The target is a UrcA family protein from Oceanicaulis.

Target sequence: MTALKTLFAAAVVACVCSTASHAQTFNFEYDRWMLSSPEGRSAVLDRLANRVESYCKVHEARGLWEVRIARDCQVRTTGQVLERMNDPRVYALHQERVRLQQVTERT

Starting minibinder sequence: DFVERYEAAFENEEHQEEKVEEARAAGDDAALRAIIIELVQAYLDRKQAGADPATLDKLRDFIQRLQALLA

Modelled complex:
Amino acid sequence: MTALKTLFAAAVVACVCSTASHAQTFNFEYDRWMLSSPEGRSAVLDRLANRVESYCKVHEARGLWEVRIARDCQVRTTGQVLERMNDPRVYALHQERVRLQQVTERT
Amino acid sequence: DFVERYEAAFENEEHQEEKVEEARAAGDDAALRAIIIELVQAYLDRKQAGADPATLDKLRDFIQRLQALLA
């Protein structure tokens, strides 16, 4: 009885801890009223890009591996914020910026 | 510290109002859009710094008035 309760409690705690262990905290603050205009959407995305660069340590990367890790971090972190914003106008603006960046890199 | 904060806030607000008046007089919508973008950044900076709701409300109202000029 005691061993069975201990095993069950450990399993429940492990599940909760696993969920908590995977929580990632990149906090990005904005107000929804800002998204109602093109200027507000632009300002929010500019700020997001700067915050993600700092969070992903883009300017501290010192080799091809670190650059790749930082780039993957930027793509993932930006995508998570855009998904939480759930605003198709912001997403469309972001995709246009990515398209323009890819064109610049090819030329 | 207080003098530096006061001067930055005062100069920023007065400077932005002057830039808005110049852009309105010239009919320069691109300049107005750039000013609005800068003001949204300033709003978020002040909110992150813990500005009180009344200060943020005044800045929001100013930004929204400028957006109406572009309508």

Nothing here is measured in a lab: every structure and every outcome comes from a computer model.

Round 1. Binder Ile37 rests against target Glu39 and Ala43, binder Leu44 against target Met34 and Arg47, and binder Arg60 against target Trp33. What do Ile37Thr and Leu44Phe in helix 3 do alongside Arg60Ile in helix 4?

Prediction: Modelled affinity is far lower, with no reliable binding pose, so the starting design remains the incumbent, the best so far. Phenylalanine may crowd its site, but no substitution is tested alone.

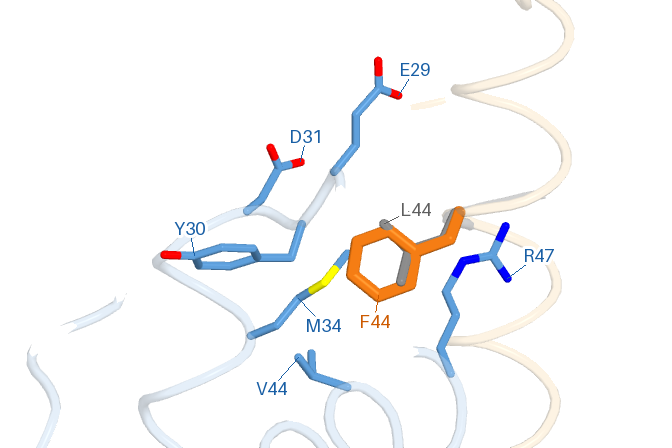
Leu44Phe overlaid on the earlier pose, with the old side chain gray, the new one orange and target residues, including Met34 and Arg47, blue. Each close-up shows one of several predicted models, with close polar atoms joined by dashes; the discussion ignores those that don't recur across predictions.

Round 2. Binder Gln41 hydrogen-bonds to the target's Arg47 and Ala43 backbone, while binder Leu70 grazes target Glu39. What follows from Gln41Arg with Leu70Gly?

Prediction: Expected affinity falls sharply, and the binder cannot be placed with confidence. Arginine may repel target Arg47, and glycine may loosen helix 4.

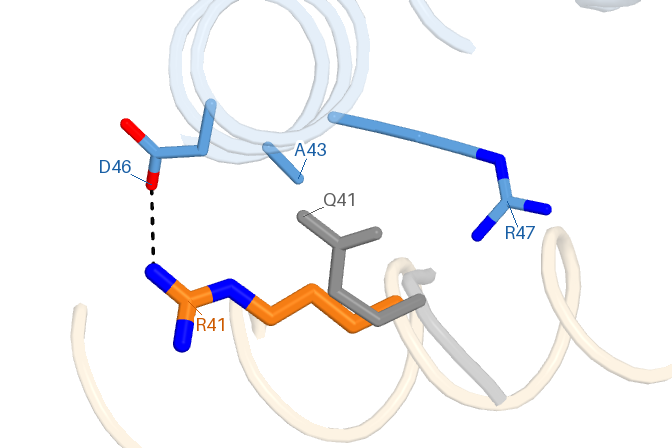
Gln41Arg beside target Ala43, Asp46 and Arg47.

Round 3. Binder Tyr43 hydrogen-bonds to target Asp31 and lies against target Trp33 and Met34; its neighbour Leu44 meets target Met34 and Arg47. How do Tyr43His and Leu44Met fare?

Prediction: Computed affinity is higher, and this becomes the incumbent. His43 keeps the packing without the hydrogen bond, while Met44 additionally reaches target Ala43 and Val44. Flexible methionine plausibly fits this nonpolar patch better, though either substitution could supply the gain.

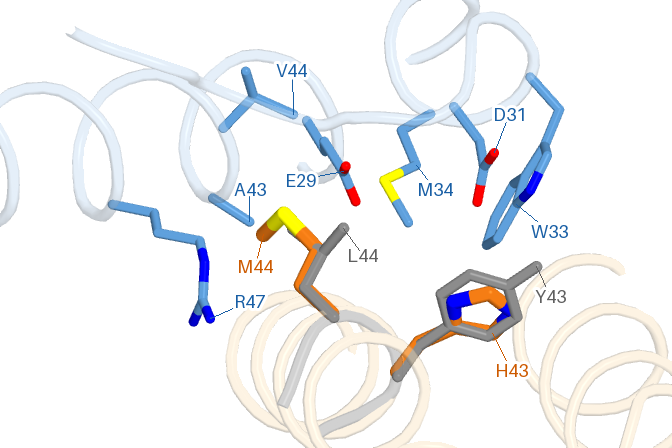
Leu44Met and Tyr43His with target Trp33, Met34, Ala43 and Val44.

Round 4. In helix 3, Ala34 has no lasting target contact, Val40 touches target Met34 and Ala43, and binder Gln48 hydrogen-bonds to target Arg47. What happens with Ala34Glu, Val40Thr and Gln48Glu?

Prediction: All three carry forward, as predicted affinity rises. Glu48 forms salt bridges with target Arg47 and Arg51, binder Thr40 keeps the contacts of the similarly shaped valine, and Glu34 stays off the interface. Charge pairing is the likeliest explanation, although it is not isolated.

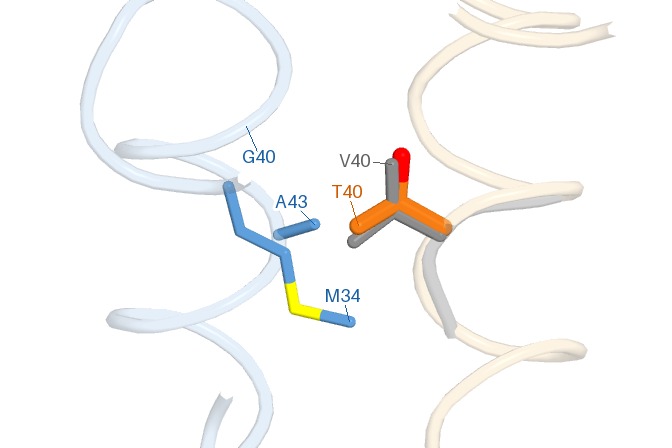
Val40Thr near target Met34, Gly40 and Ala43.

Round 5. Along helix 4, Arg60 leans on target Trp33, Gln67 hydrogen-bonds to target Ser37, and Leu70 brushes target Glu39. Where do Arg60Lys, Gln67Asn and Leu70Phe lead?

Prediction: To higher modelled affinity and a new incumbent. Asn67 only skims target Ser37 and Phe70 makes no lasting contact, but binder Gln64 now meets target Trp33. That added packing may outweigh the lost hydrogen bond.

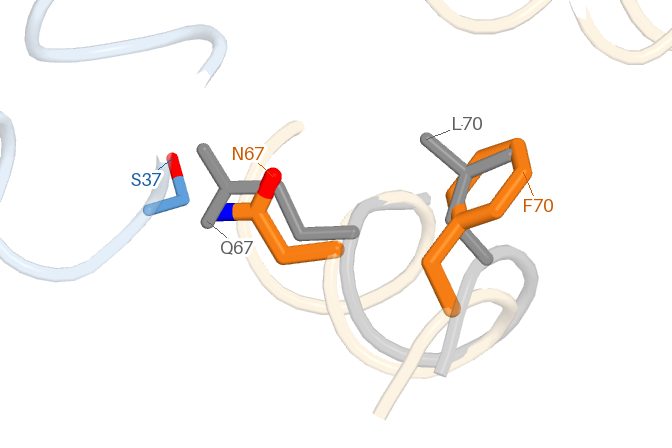
Gln67Asn and Leu70Phe with target Ser37, the old binder overlaid on the new pose.

Round 6. Binder Ile36 touches target Glu39, Gln41 hydrogen-bonds to the target's Ala43 backbone, and Met44 covers the patch around target Met34 and Val44. What comes of Ile36Phe, Gln41Ser and Met44Glu?

Prediction: Computed affinity is much lower, and no dependable pose emerges. Burying glutamate's charge is probably costly, and serine may be too short to reach the target backbone.

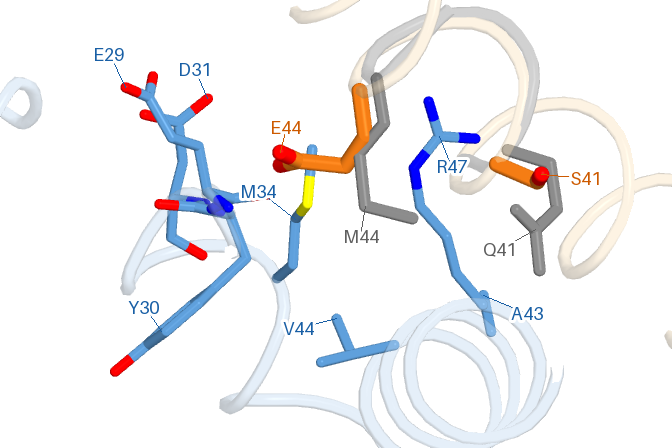
Met44Glu and Gln41Ser overlaid on the earlier pose, near target Met34, Ala43 and Val44.

Round 7. Binder Ile37 sits against target Glu39 and Ala43, and binder Lys60 against target Trp33. Do Ile37Arg and Lys60Arg move predicted affinity?

Prediction: It stays about level, and the incumbent stands. Arg37 lies along target Glu39 and Ser42, while binder Arg60 still meets target Trp33. Arginine's hydrocarbon stem may stand in for the old packing.

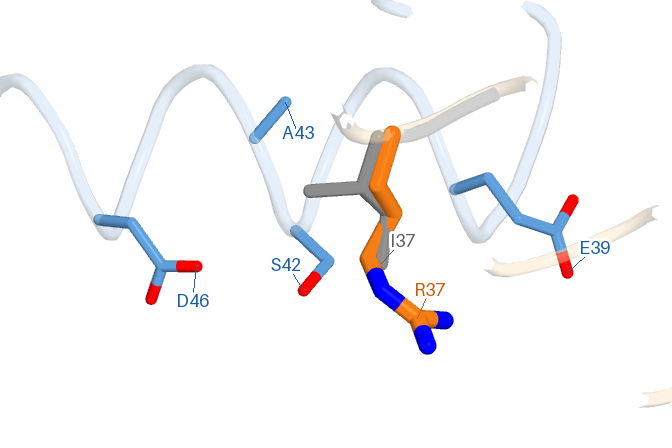
Ile37Arg among target Glu39, Ser42, Ala43 and Asp46.

Round 8. Binder Ala25, in helix 2, is off the interface, whereas Lys60 touches target Trp33. What is the effect of Ala25Gln with Lys60Arg?

Prediction: Expected affinity is essentially unchanged, and neither is kept. Gln25 gains no lasting contact, and arginine seems to serve as well as lysine against the target's tryptophan ring.

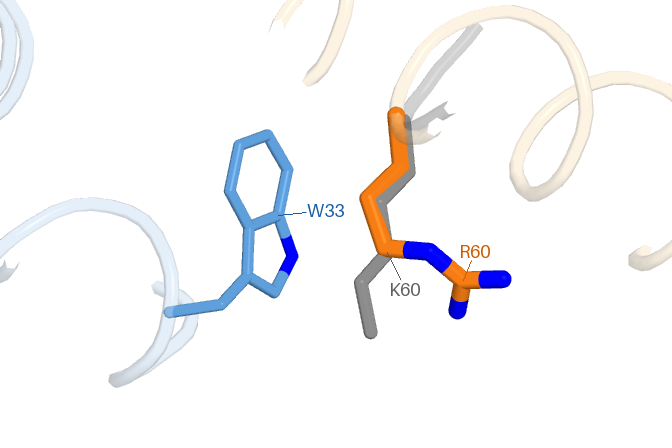
Lys60Arg beside target Trp33.

Round 9. Binder Asp45 and Lys47 form salt bridges with target Arg47 and Asp31 respectively, and binder Ile63 rests on target Trp33. How does the design respond to Asp45Gly, Lys47Gln and Ile63Met?

Prediction: With a large drop in modelled affinity and no trustworthy pose. Removing these charges probably costs their salt bridges, and glycine may also weaken helix 3.

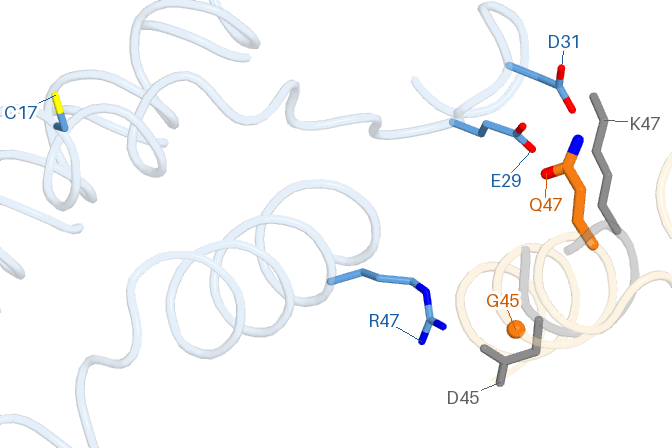
Lys47Gln and Asp45Gly with target Glu29, Asp31 and Arg47.

Round 10. Asp1, in a loop at the binder's tip, has no stable target contact; Lys60 adjoins target Trp33. What do Asp1Asn and Lys60Arg yield?

Prediction: About the same computed affinity, leaving the incumbent in place. Arg60 preserves the tryptophan contact, and the charge at position 1 appears unimportant.

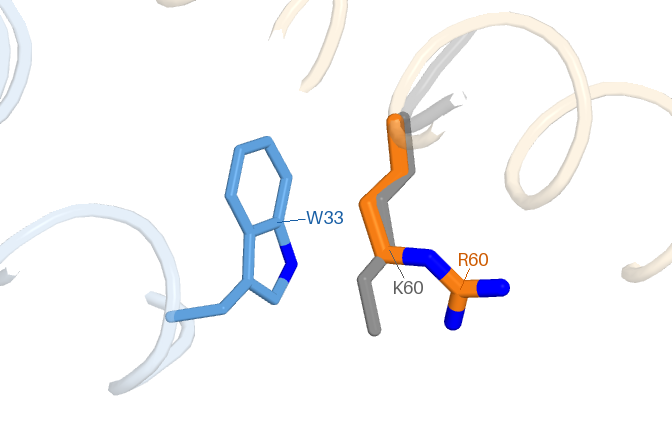
Target Trp33 with the binder's Lys60Arg substitution.

Round 11. Binder Glu48 pairs with target Arg47 and Arg51, and binder Ile63 contacts target Trp33. How do Glu48Tyr and Ile63Val compare with the incumbent?

Prediction: Their modelled affinity is far lower. The binder shifts, Tyr48 merely grazes target Glu29, Arg47 and Arg51, and binder Gln41 loses its hydrogen bond to the target backbone. Since Val63 still reaches target Trp33, the missing salt bridges are the likelier cause.

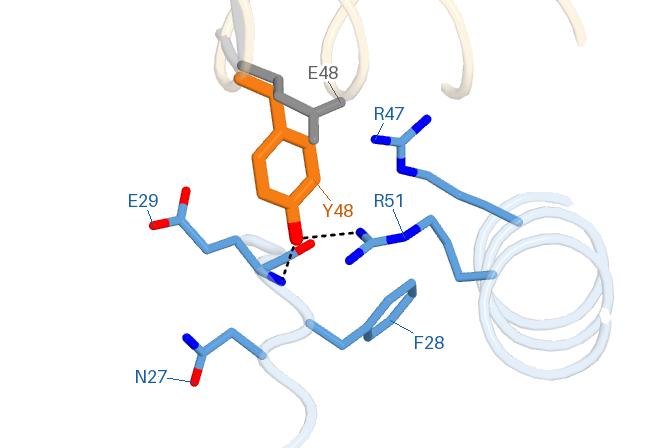
Glu48Tyr near target Glu29, Arg47 and Arg51.

Round 12. Binder Asp29, in helix 3, makes no persistent target contact, while Lys60 lies on target Trp33. What results from Asp29Pro plus Lys60Arg?

Prediction: Expected affinity is lower. Arg60 still touches target Trp33, but binder Gln64 no longer does. Because Lys60Arg looks harmless in rounds 7, 8 and 10, suspicion falls on proline, which may disturb the helix and alter the interface from a distance.

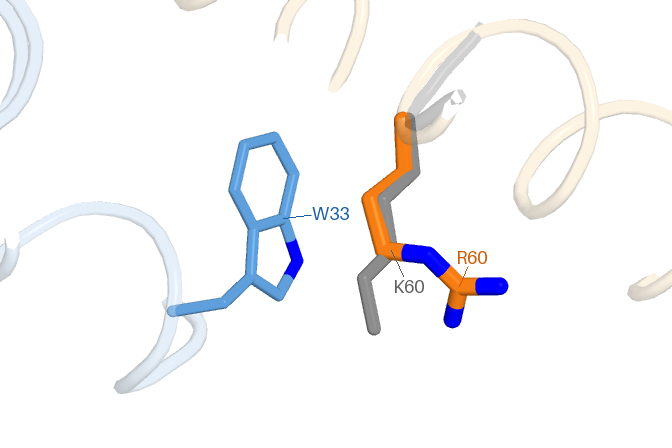
Lys60Arg shown with target Trp33.

Round 13. Binder Arg33 forms a salt bridge with target Glu39, and binder Ile63 and Gln64 both touch target Trp33. What about Arg33Leu, Ile63Phe and Gln64Leu?

Prediction: Computed affinity drops steeply, and the pose is uncertain. Leucine cannot replace the salt bridge, and phenylalanine may be too bulky beside the tryptophan.

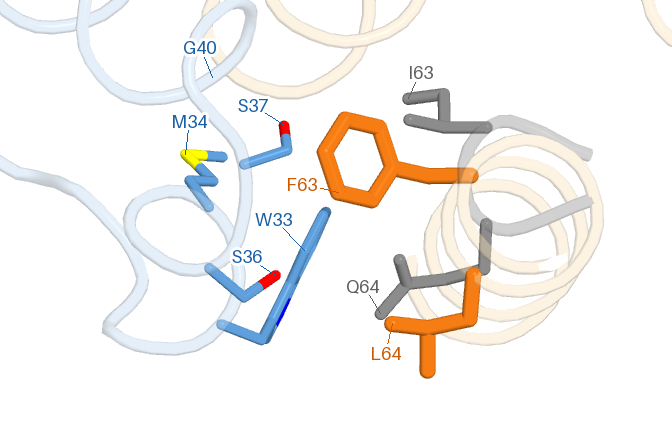
Ile63Phe and Gln64Leu with target Trp33, Met34 and Ser37.

Round 14. Binder Lys47 pairs with target Asp31, and binder Ile63 sits against target Trp33. Which way do Lys47Leu and Ile63Asn take the design?

Prediction: To much lower predicted affinity, without a credible pose. A charged partner turns nonpolar and a nonpolar partner turns polar, so both sites may be mismatched.

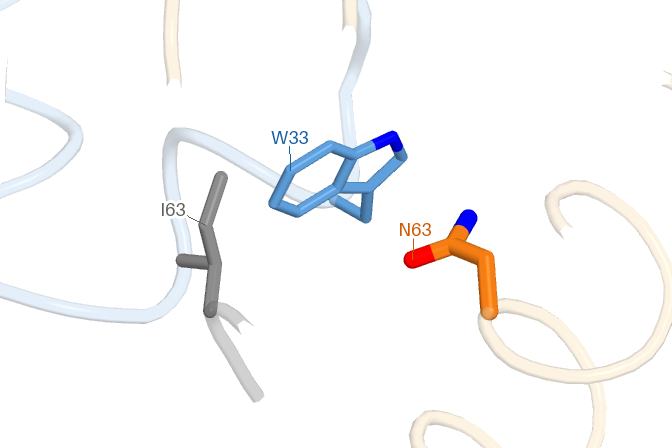
Ile63Asn overlaid on the earlier pose beside target Trp33.

Round 15. Binder Ile36 contacts target Glu39, Thr40 contacts target Met34 and Ala43, and binder Gln64 contacts target Trp33. What do Ile36Asp, Thr40Asp and Gln64Met bring?

Prediction: Far lower modelled affinity, with the binder's placement unresolved. Asp36 may repel target Glu39, while Asp40 would press a charge onto a nonpolar surface.

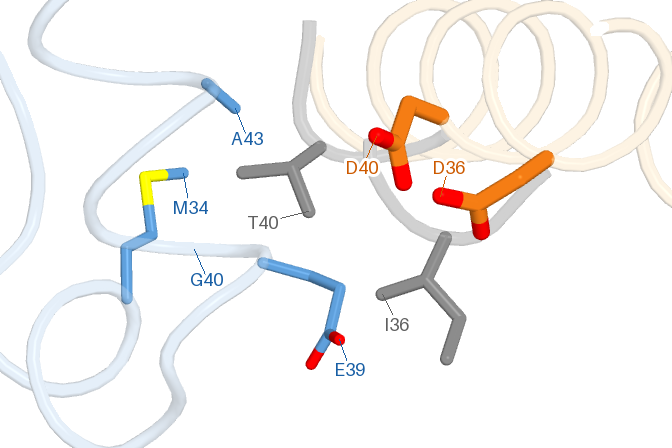
Thr40Asp and Ile36Asp overlaid on the earlier pose, with target Met34, Glu39 and Ala43.

Round 16. Binder Arg33 pairs with target Glu39, and binder Lys60 leans on target Trp33. How do Arg33Gln and Lys60Leu turn out?

Prediction: Expected affinity is much lower, and no convincing pose appears. As in round 13, losing the arginine may matter; leucine also lacks the positive charge that can attract an aromatic ring.

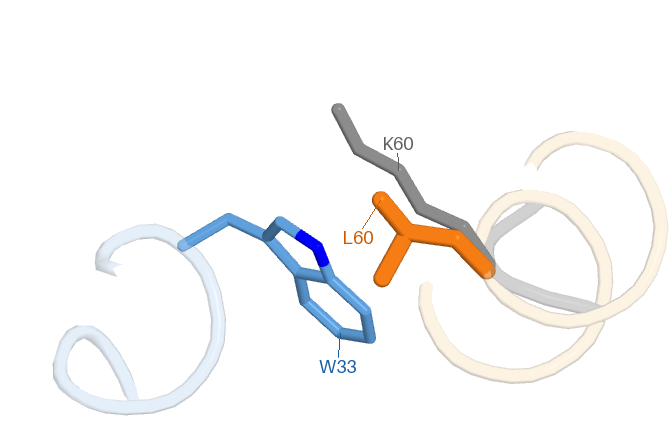
Lys60Leu overlaid on the earlier pose next to target Trp33.

Round 17. Binder Ile37 meets target Glu39 and Ala43; Met44 spans target Met34, Ala43, Val44 and Arg47; and Asn67 skims target Ser37. What follows from Ile37Leu, Met44Asn and Asn67Gln?

Prediction: Computed affinity falls a long way, leaving no reliable pose. Position 37 tolerates arginine and Gln67 occurs in earlier incumbents, so short, polar Asn44 is the main suspect.

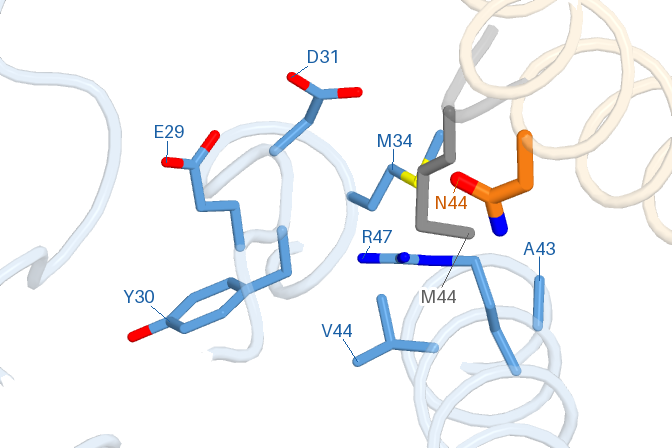
Met44Asn among target Met34, Ala43, Val44 and Arg47.

The best design is the incumbent from round 5, with far higher predicted affinity than the start. It carries Ala34Glu, Val40Thr, Tyr43His, Leu44Met, Gln48Glu, Arg60Lys, Gln67Asn and Leu70Phe.

Final sequence: DFVERYEAAFENEEHQEEKVEEARAAGDDAALREIIIELTQAHMDRKEAGADPATLDKLKDFIQRLNALFA

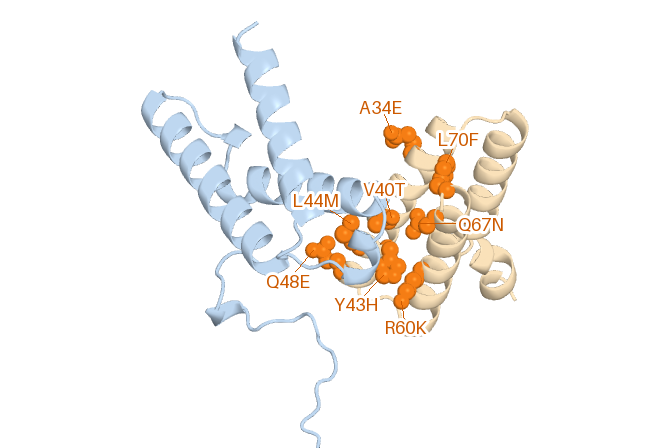
The final complex, with the target pale blue, the binder pale orange and side chains that differ from the start as orange spheres.

Because substitutions come in groups, preferences at single positions are inferences. The predictions favor an uncharged centre on binder helix 3: Met44, Thr40 and His43 over the patch formed by target Trp33, Met34, Ala43 and Val44, with binder Gln41 bonding to the target backbone and Ile36 packing alongside. Around it they favor complementary charges: Arg33 for target Glu39, Lys47 for target Asp31, Asp45 for target Arg47, and Glu48 for target Arg47 and Arg51. On helix 4, Ile63, Gln64 and either lysine or arginine at 60 suit target Trp33. They disfavor removing the salt bridges, placing acids at binder positions 36, 40 or 44, and introducing glycine or proline into these helices.